Scientist: The target is the UPF0147 protein DRN63_01755: MVEVKELEEAIKNLSQILEDRTVPRNIKEAVERAKNALEDESKELKVRIDAAIHALEEVSNDPNMPIYTRTQIWSIVSLLESI

The starting binder is a nanobody: QVQLQESGGGLVQPGGSLRLSCAASGFNFIILLMGWFRQAPGKEREFVAASDAGDGSTNYADSVKGRFTISTDNAKNTVYLQMNSLNSGDTAVYYCAARVLEILSDGSERVRTYWGQGTQVTVSS

Backbone model:
């Protein structure tokens, strides 16, 4: 029930990826979908989290994603899974 | 499906060293990424180090760069973390993590993260 802090941290971290000019556009598109899903207050928290994780998983295997971006996404998914 | 078994934690003096190990076992999975996270009391879990299973590239948190080394033995699905020059800021529970590709019974693919139980590292002054 006190998942708001973790949700806010996940959204902040997703925004940092969106601001990183070195991240490929297709990765940013998935990150933006995940952020939008988390911010959709019309839905239950679990639905928001599941949608965000799904969007991030769509790019998880992209061989062109730098390791530092992969680990950033990994950290965010792990944070979301803890809620 | 996948289990992670950690070992190597303990009590160490400042400036000392420890080596953590983590072995992945199970079936019907391909490891994409293995690494380590840590969580100190009252803090969020934080990334420490990761190794890509395909090309061997590595990434480290800035706080451990130059002191910690991640390595892998892909034949054993095992990742190691050599921790040198330890200080009190390294005291935490260290979690092994693996990001894996699973092939489901309907032929679809799923990516999941599996976590170990954690191993305590304590650096006492």
């Amino acid at each position: 029930m006190v998942e708001v802090k973790e949700l806010e941290e996940a959204i902040k971290n997703l925004s940092q990826i969106l601001e990183d000019r070195t991240v490929p556009r297709n990765i940013k598109e998935a990150v933006e979908r995940a952020k939008n899903a988390l911010e959709d207050e019309s839905k239950e928290l679990k639905v928001r989290i599941d949608a965000a994780i799904h969007a991030l998983e769509e790019v998880s295997n992209d061989p062109n994603m730098p390791i530092y971006t992969r680990t950033q996404i990994w950290s965010i998914v792990s944070l979301l899974e803890s809620i | 499906q996948v289990q992670l078994q950690e070992s190597g934690g303990g009590l160490v003096q400042p400036g000392g060293s420890l080596r953590l190990s983590c072995a992945a076992s199970g079936f019907n999975f391909i490891i994409l990424l293995m690494g380590w996270f840590r969580q100190a009391p009252g803090k969020e879990r934080e990334f420490v180090a990761a190794s890509d299973a395909g090309d061997g590239s590595t990434n480290y948190a800035d706080s451990v760069k130059g002191r910690f080394t991640i390595s892998t033995d892909n034949a054993k699905n095992t990742v190691y973390l050599q921790m040198n020059s330890l200080n009190s800021g390294d005291t935490a529970v260290y979690y092994c993590a693996a990001r894996v590709l699973e092939i489901l019974s309907d032929g679809s693919e799923r990516v999941r993260t599996y976590w170990g139980q954690g191993t305590q590292v304590t650096v006492s002054s």

With each chain numbered sequentially, how does it sit?

Colleague: All structures and binding effects here come from prediction, not laboratory measurement. The binder's Leu33, Phe37, Ala50, Ala97, Arg99 and Thr113 gather around the target's helical Trp74. Binder Asp52 forms a salt bridge with target Arg70, while binder Phe47 and Asn59 meet target Thr71.

Scientist: Where does R99L, in CDR3, land relative to the starting design?

Colleague: Above it in predicted binding, so it becomes the working design. Arg99 hydrogen-bonds to target Ser60 and rests against Trp74. Leucine gives up the bond but touches both, and binder Val111 now reaches target Glu57 and Asn61. A compact, uncharged side chain probably suits the indole's surroundings better.

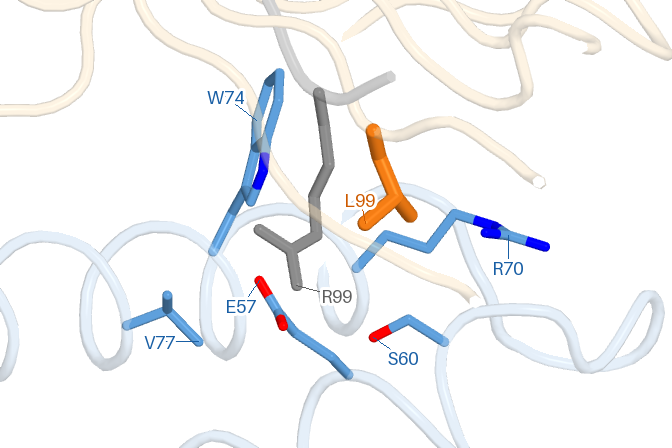
R99L near target Ser60 and Trp74, with the old side chain gray, the new one orange and target residues blue. Each close-up shows one of several predicted models, with close polar atoms joined by dashes; a bond that most other predictions lack is treated as absent in the text.

Scientist: Does V111L, also in CDR3, favour binding or disfavour it?

Colleague: It strongly favours predicted binding and joins the working design. Valine touches target Glu57 and Asn61; leucine lies against Glu57 and Ser60 and makes a backbone hydrogen bond to Glu57. Binder Thr113 gains a backbone bond to target Glu81, and binder Glu44 leaves the like-charged target Glu6. The longer side chain may seat the whole loop better.

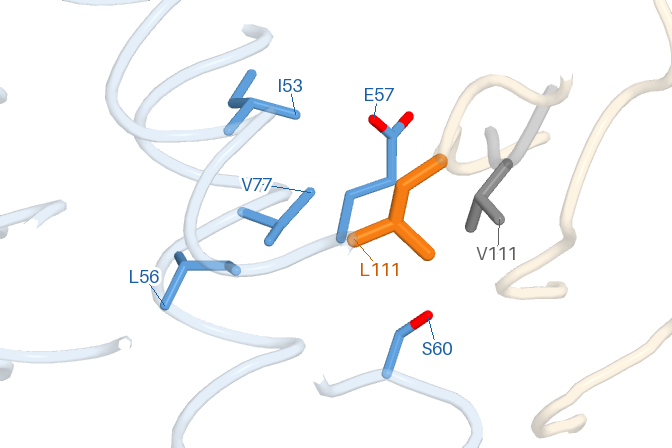
V111L near target Leu56, Glu57 and Ser60, with the old binder laid onto the new pose.

Scientist: Describe how the CDR2 mutant G54V binds compared with the working design.

Colleague: Much more weakly, the model predicts. Neither residue steadily touches the target, so contacts don't explain it. Perhaps the loop needs glycine's backbone freedom.

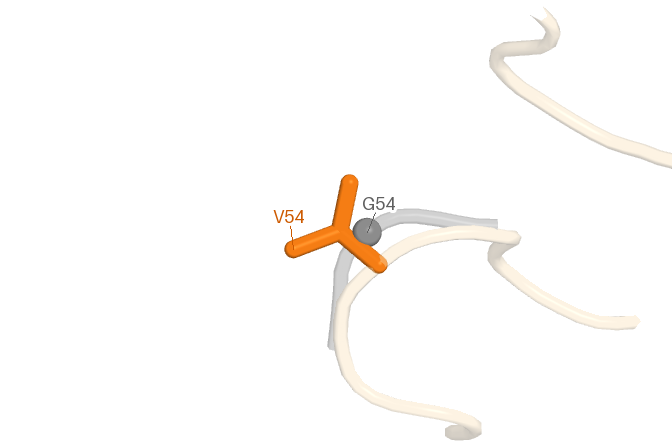
G54V, with no target residue close enough to draw.

Scientist: If L33A goes into CDR1, is the complex more or less stable?

Colleague: Far less stable, as computed. Leu33 spans target Arg70 and Trp74, whereas alanine reaches only Trp74, and binder Ala50 loses its hold on that ring. The shorter side chain probably leaves a hollow.

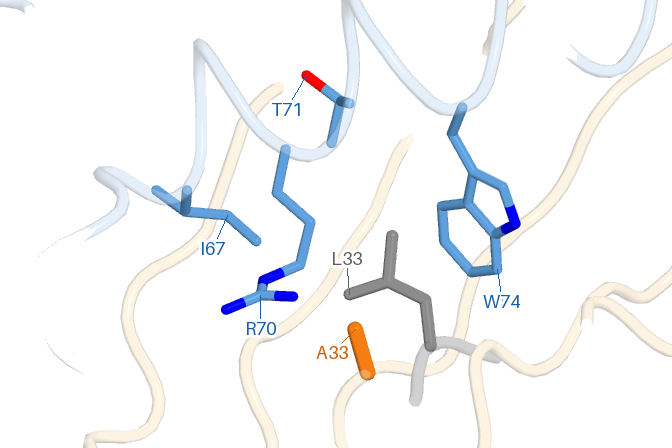
L33A beside target Arg70 and Trp74.

Scientist: Where does L99W land against the working design?

Colleague: Far below it in the predictions. Tryptophan adds target Ile73 and Val77 to leucine's contact with Trp74, but binder Thr113 loses its backbone bond to Glu81. The bulky ring may push the loop out of place.

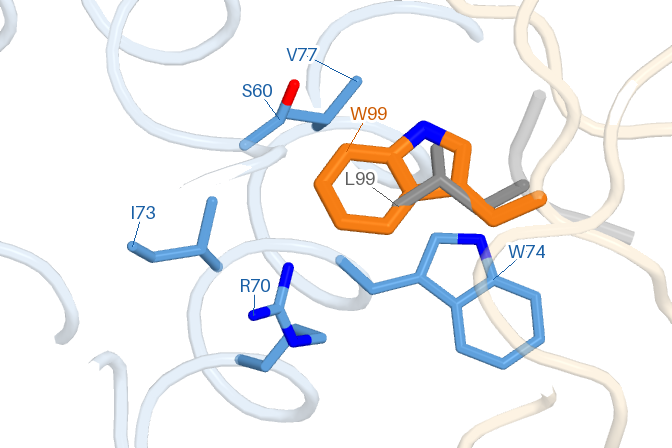
L99W near target Ile73, Trp74 and Val77.

Scientist: Does N59I in CDR2, with R112N in CDR3, favour binding?

Colleague: The pair is predicted to disfavour it heavily. Isoleucine keeps Asn59's contacts with target Ile67 and Tyr68 but cannot hydrogen-bond to Thr71. Position 112 only grazes target Glu81 either way. The missing bond is a plausible cause, though the swaps can't be separated.

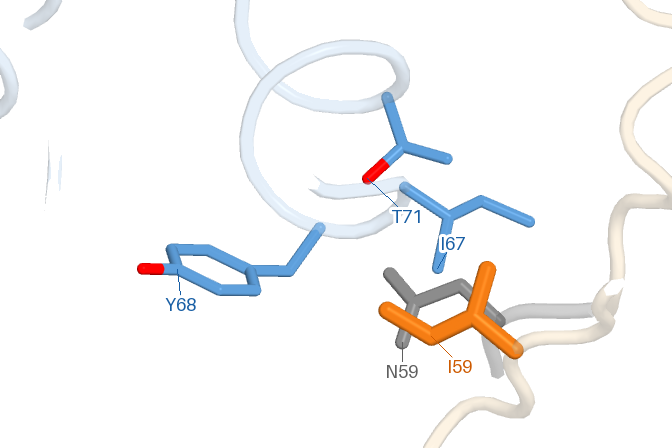
N59I beside target Ile67, Tyr68 and Thr71.

Scientist: How does the CDR2 mutant D52I bind by comparison?

Colleague: Much more weakly, by prediction. Isoleucine nestles against target Ile67 and Arg70 but forfeits aspartate's salt bridge to that arginine. Nonpolar contact seems a poor substitute for the charge pair.

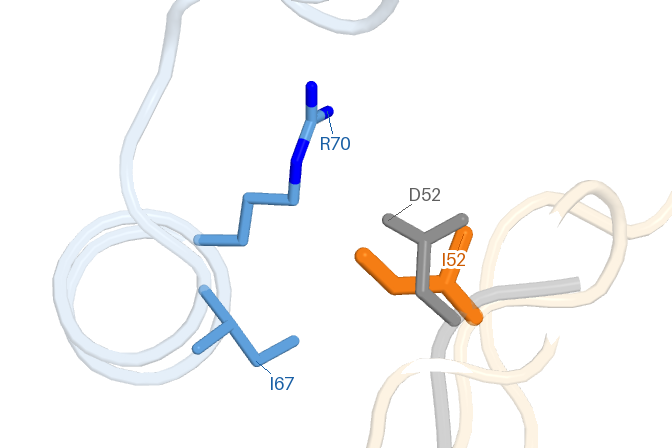
D52I beside target Ile67 and Arg70.

Scientist: With L101H and R110Y in CDR3, is the complex more or less stable?

Colleague: Its modelled stability drops sharply. Histidine, like leucine, only brushes target Glu57, Ser60 and Asn61. Tyr110 makes a backbone hydrogen bond to Glu57, which Arg110 merely skims. Losing positive charge near that glutamate might matter, but the contacts offer no clear cause.

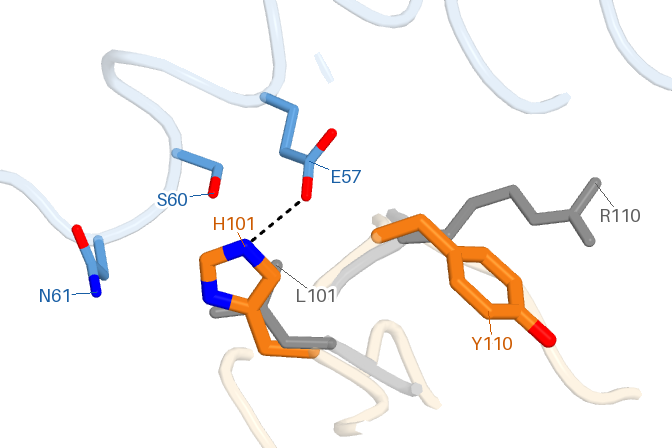
L101H and R110Y near target Glu57, Ser60 and Asn61.

Scientist: Where does S57P, in CDR2, land?

Colleague: Far below the working design, the model says. Both residues touch target Ile67, but binder Asn59 slips off target Tyr68. Proline's rigid backbone may distort this stretch.

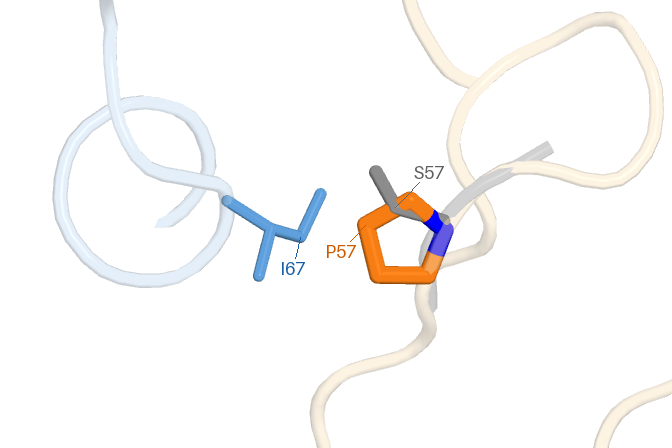
S57P beside target Ile67.

Scientist: Does L101M alone favour binding or disfavour it?

Colleague: It strongly disfavours predicted binding. Leucine lightly touches target Glu57, Ser60 and Asn61, and methionine only Asn61. Such faint contacts explain little; branched leucine may help shape CDR3.

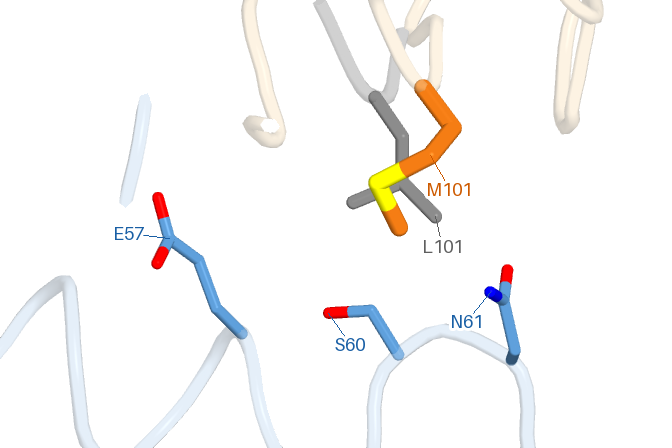
L101M near target Glu57, Ser60 and Asn61.

Scientist: Describe binding with G35A in CDR1 and A98S in CDR3.

Colleague: It is expected to be much weaker. Both original residues sit at the fringe of target Trp74, and the mutant has no reliable docked arrangement, so its contacts can't be read. Crowding or added polarity could be responsible.

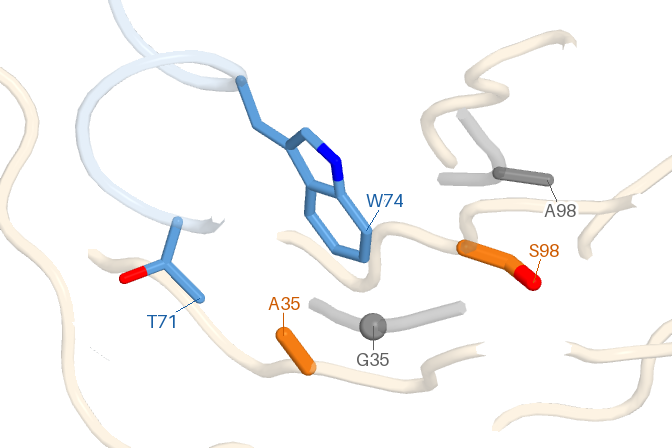
G35A and A98S near target Thr71 and Trp74.

Scientist: Do A98M and R112Y make the complex more or less stable?

Colleague: Far less stable, in the model. Methionine, like alanine, hardly meets target Trp74. Tyrosine leans on target Glu81 more than arginine does, but binder Thr113 loses a hydrogen bond to that glutamate. Tyrosine might disturb its neighbour, though neither swap is isolated.

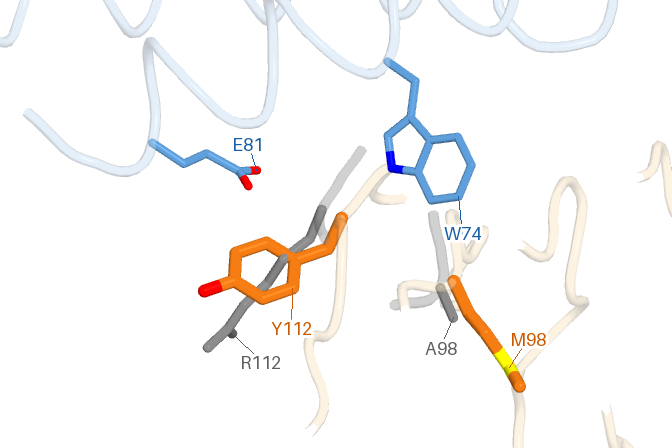
R112Y and A98M near target Glu81 and Trp74.

Scientist: Where does D52V land when paired with A97T in CDR3?

Colleague: Far below the working design in predicted binding. Valine trades the salt bridge with target Arg70 for contact with Ile67. Threonine stays against target Trp74, as alanine does, but binder Thr113 no longer hydrogen-bonds to it. Either loss could contribute, and the first echoes D52I.

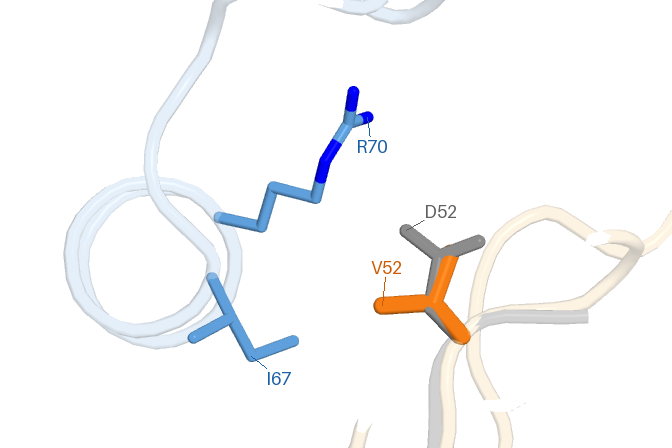
D52V beside target Ile67 and Arg70.

Scientist: Does L99F favour binding?

Colleague: It disfavours predicted binding, though less severely than tryptophan. Phenylalanine likewise extends beyond target Trp74 to Ile73 and Val77. More contact apparently doesn't mean a better fit.

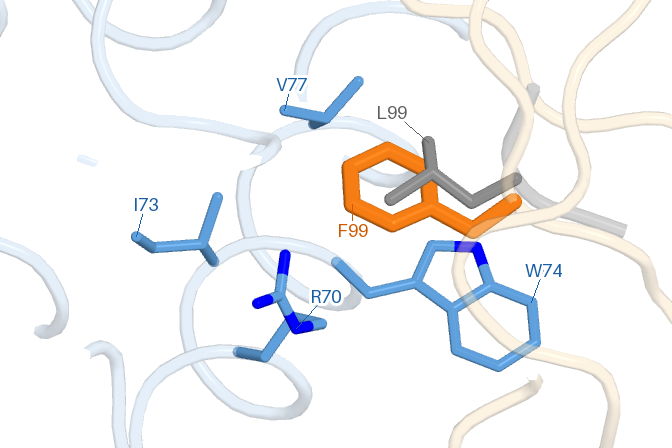
L99F near target Ile73, Trp74 and Val77.

Scientist: How does L99V bind compared with the working design?

Colleague: Much more weakly, as modelled. Leucine rests on target Trp74, whereas the valine mutant can't be placed with confidence. Valine may be too short, so this site seems to select for shape as well as nonpolar character.

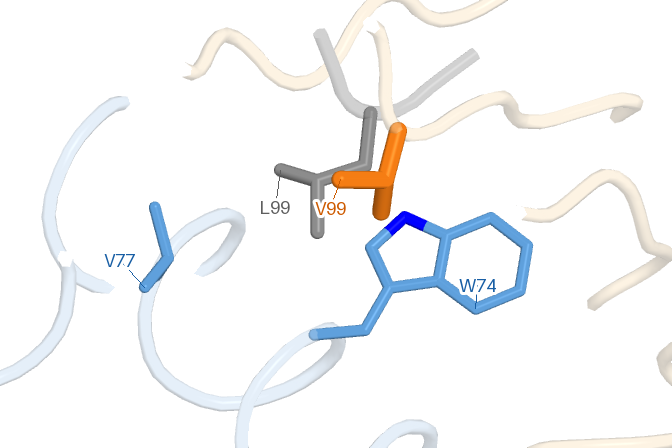
L99V near target Trp74 and Val77.

Scientist: With A97V, is the complex more or less stable?

Colleague: Far less stable, by computation. Both residues touch target Trp74, but binder Thr113 loses its hydrogen bond to the ring, as in the mutant containing A97T. There seems to be little room for a branched side chain.

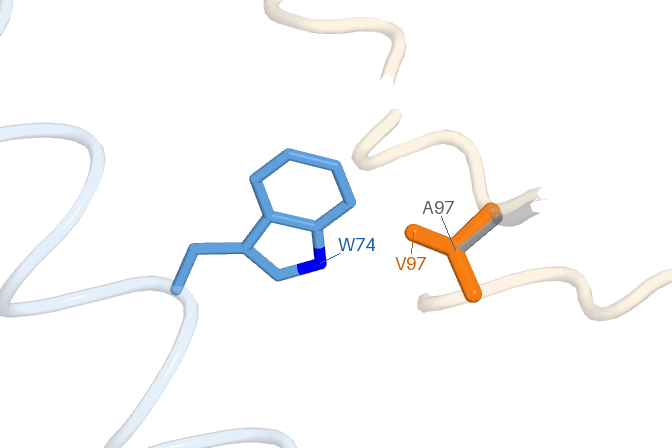
A97V beside target Trp74.

Scientist: Where does T113A, in CDR3, land?

Colleague: Far below the working design, the prediction says. Threonine lies against target Trp74 and hydrogen-bonds to both it and Glu81. Alanine touches Ser78 and keeps only the backbone bond to Glu81. The hydroxyl probably helps tie CDR3 to the helix.

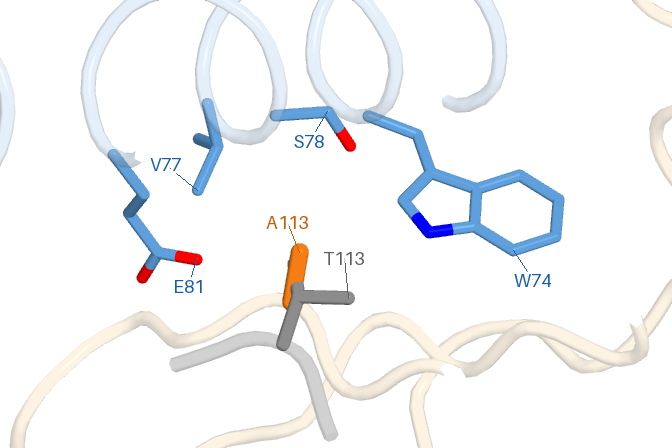
T113A near target Trp74, Ser78 and Glu81.

Scientist: Does A98L with E109R, both in CDR3, favour binding or disfavour it?

Colleague: Together they favour predicted binding and enter the working design. Before and after, position 98 only skims target Trp74, and position 109 target Glu57. Binder Leu101 now settles against Glu57 and Leu111 reaches target Leu56, while Leu32 leaves target Ser60. Reversing the charge may suit the acidic surface, or leucine may brace the loop; neither can take sole credit.

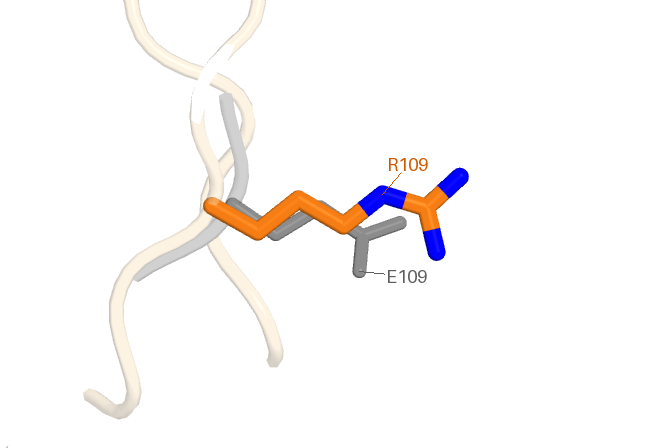
E109R, with no target residue close enough to draw.

Scientist: Which design is best overall?

Colleague: That last mutant, carrying A98L, R99L, E109R and V111L. Its interface is confidently modelled, and its predicted binding far exceeds the starting design's.

Its sequence is: QVQLQESGGGLVQPGGSLRLSCAASGFNFIILLMGWFRQAPGKEREFVAASDAGDGSTNYADSVKGRFTISTDNAKNTVYLQMNSLNSGDTAVYYCALLVLEILSDGSRRLRTYWGQGTQVTVSS

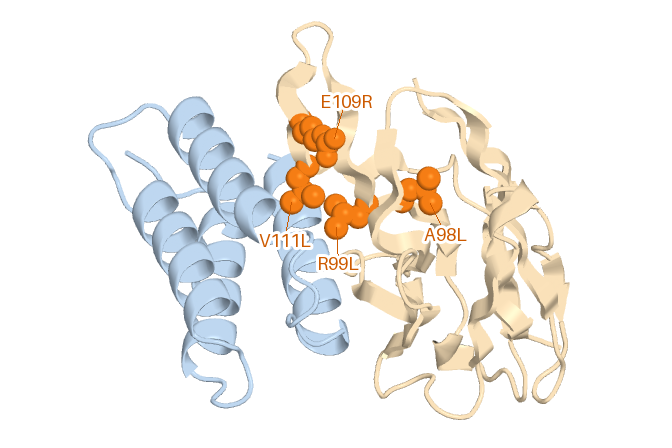
The final complex, with the target pale blue, the binder pale orange and the changed side chains as orange spheres.

Scientist: So what does this target want from a binder?

Colleague: The predictions favour a snug, largely nonpolar pocket around target Trp74, with leucines at binder positions 33 and 99, a small alanine at 97, and Thr113 bonding to both Trp74 and Glu81. Binder Leu101 and Leu111 suit the patch around target Glu57. In CDR2, they favour an acidic residue at 52 facing target Arg70, and probably a hydrogen-bonding one at 59 facing Thr71. Leu98 and Arg109 are supported only as a pair.

They argue against aromatic rings or valine at binder position 99, trimming Leu33, enlarging Ala97, restricting the backbone at 54 or 57, and trading the polar anchors for nonpolar contact.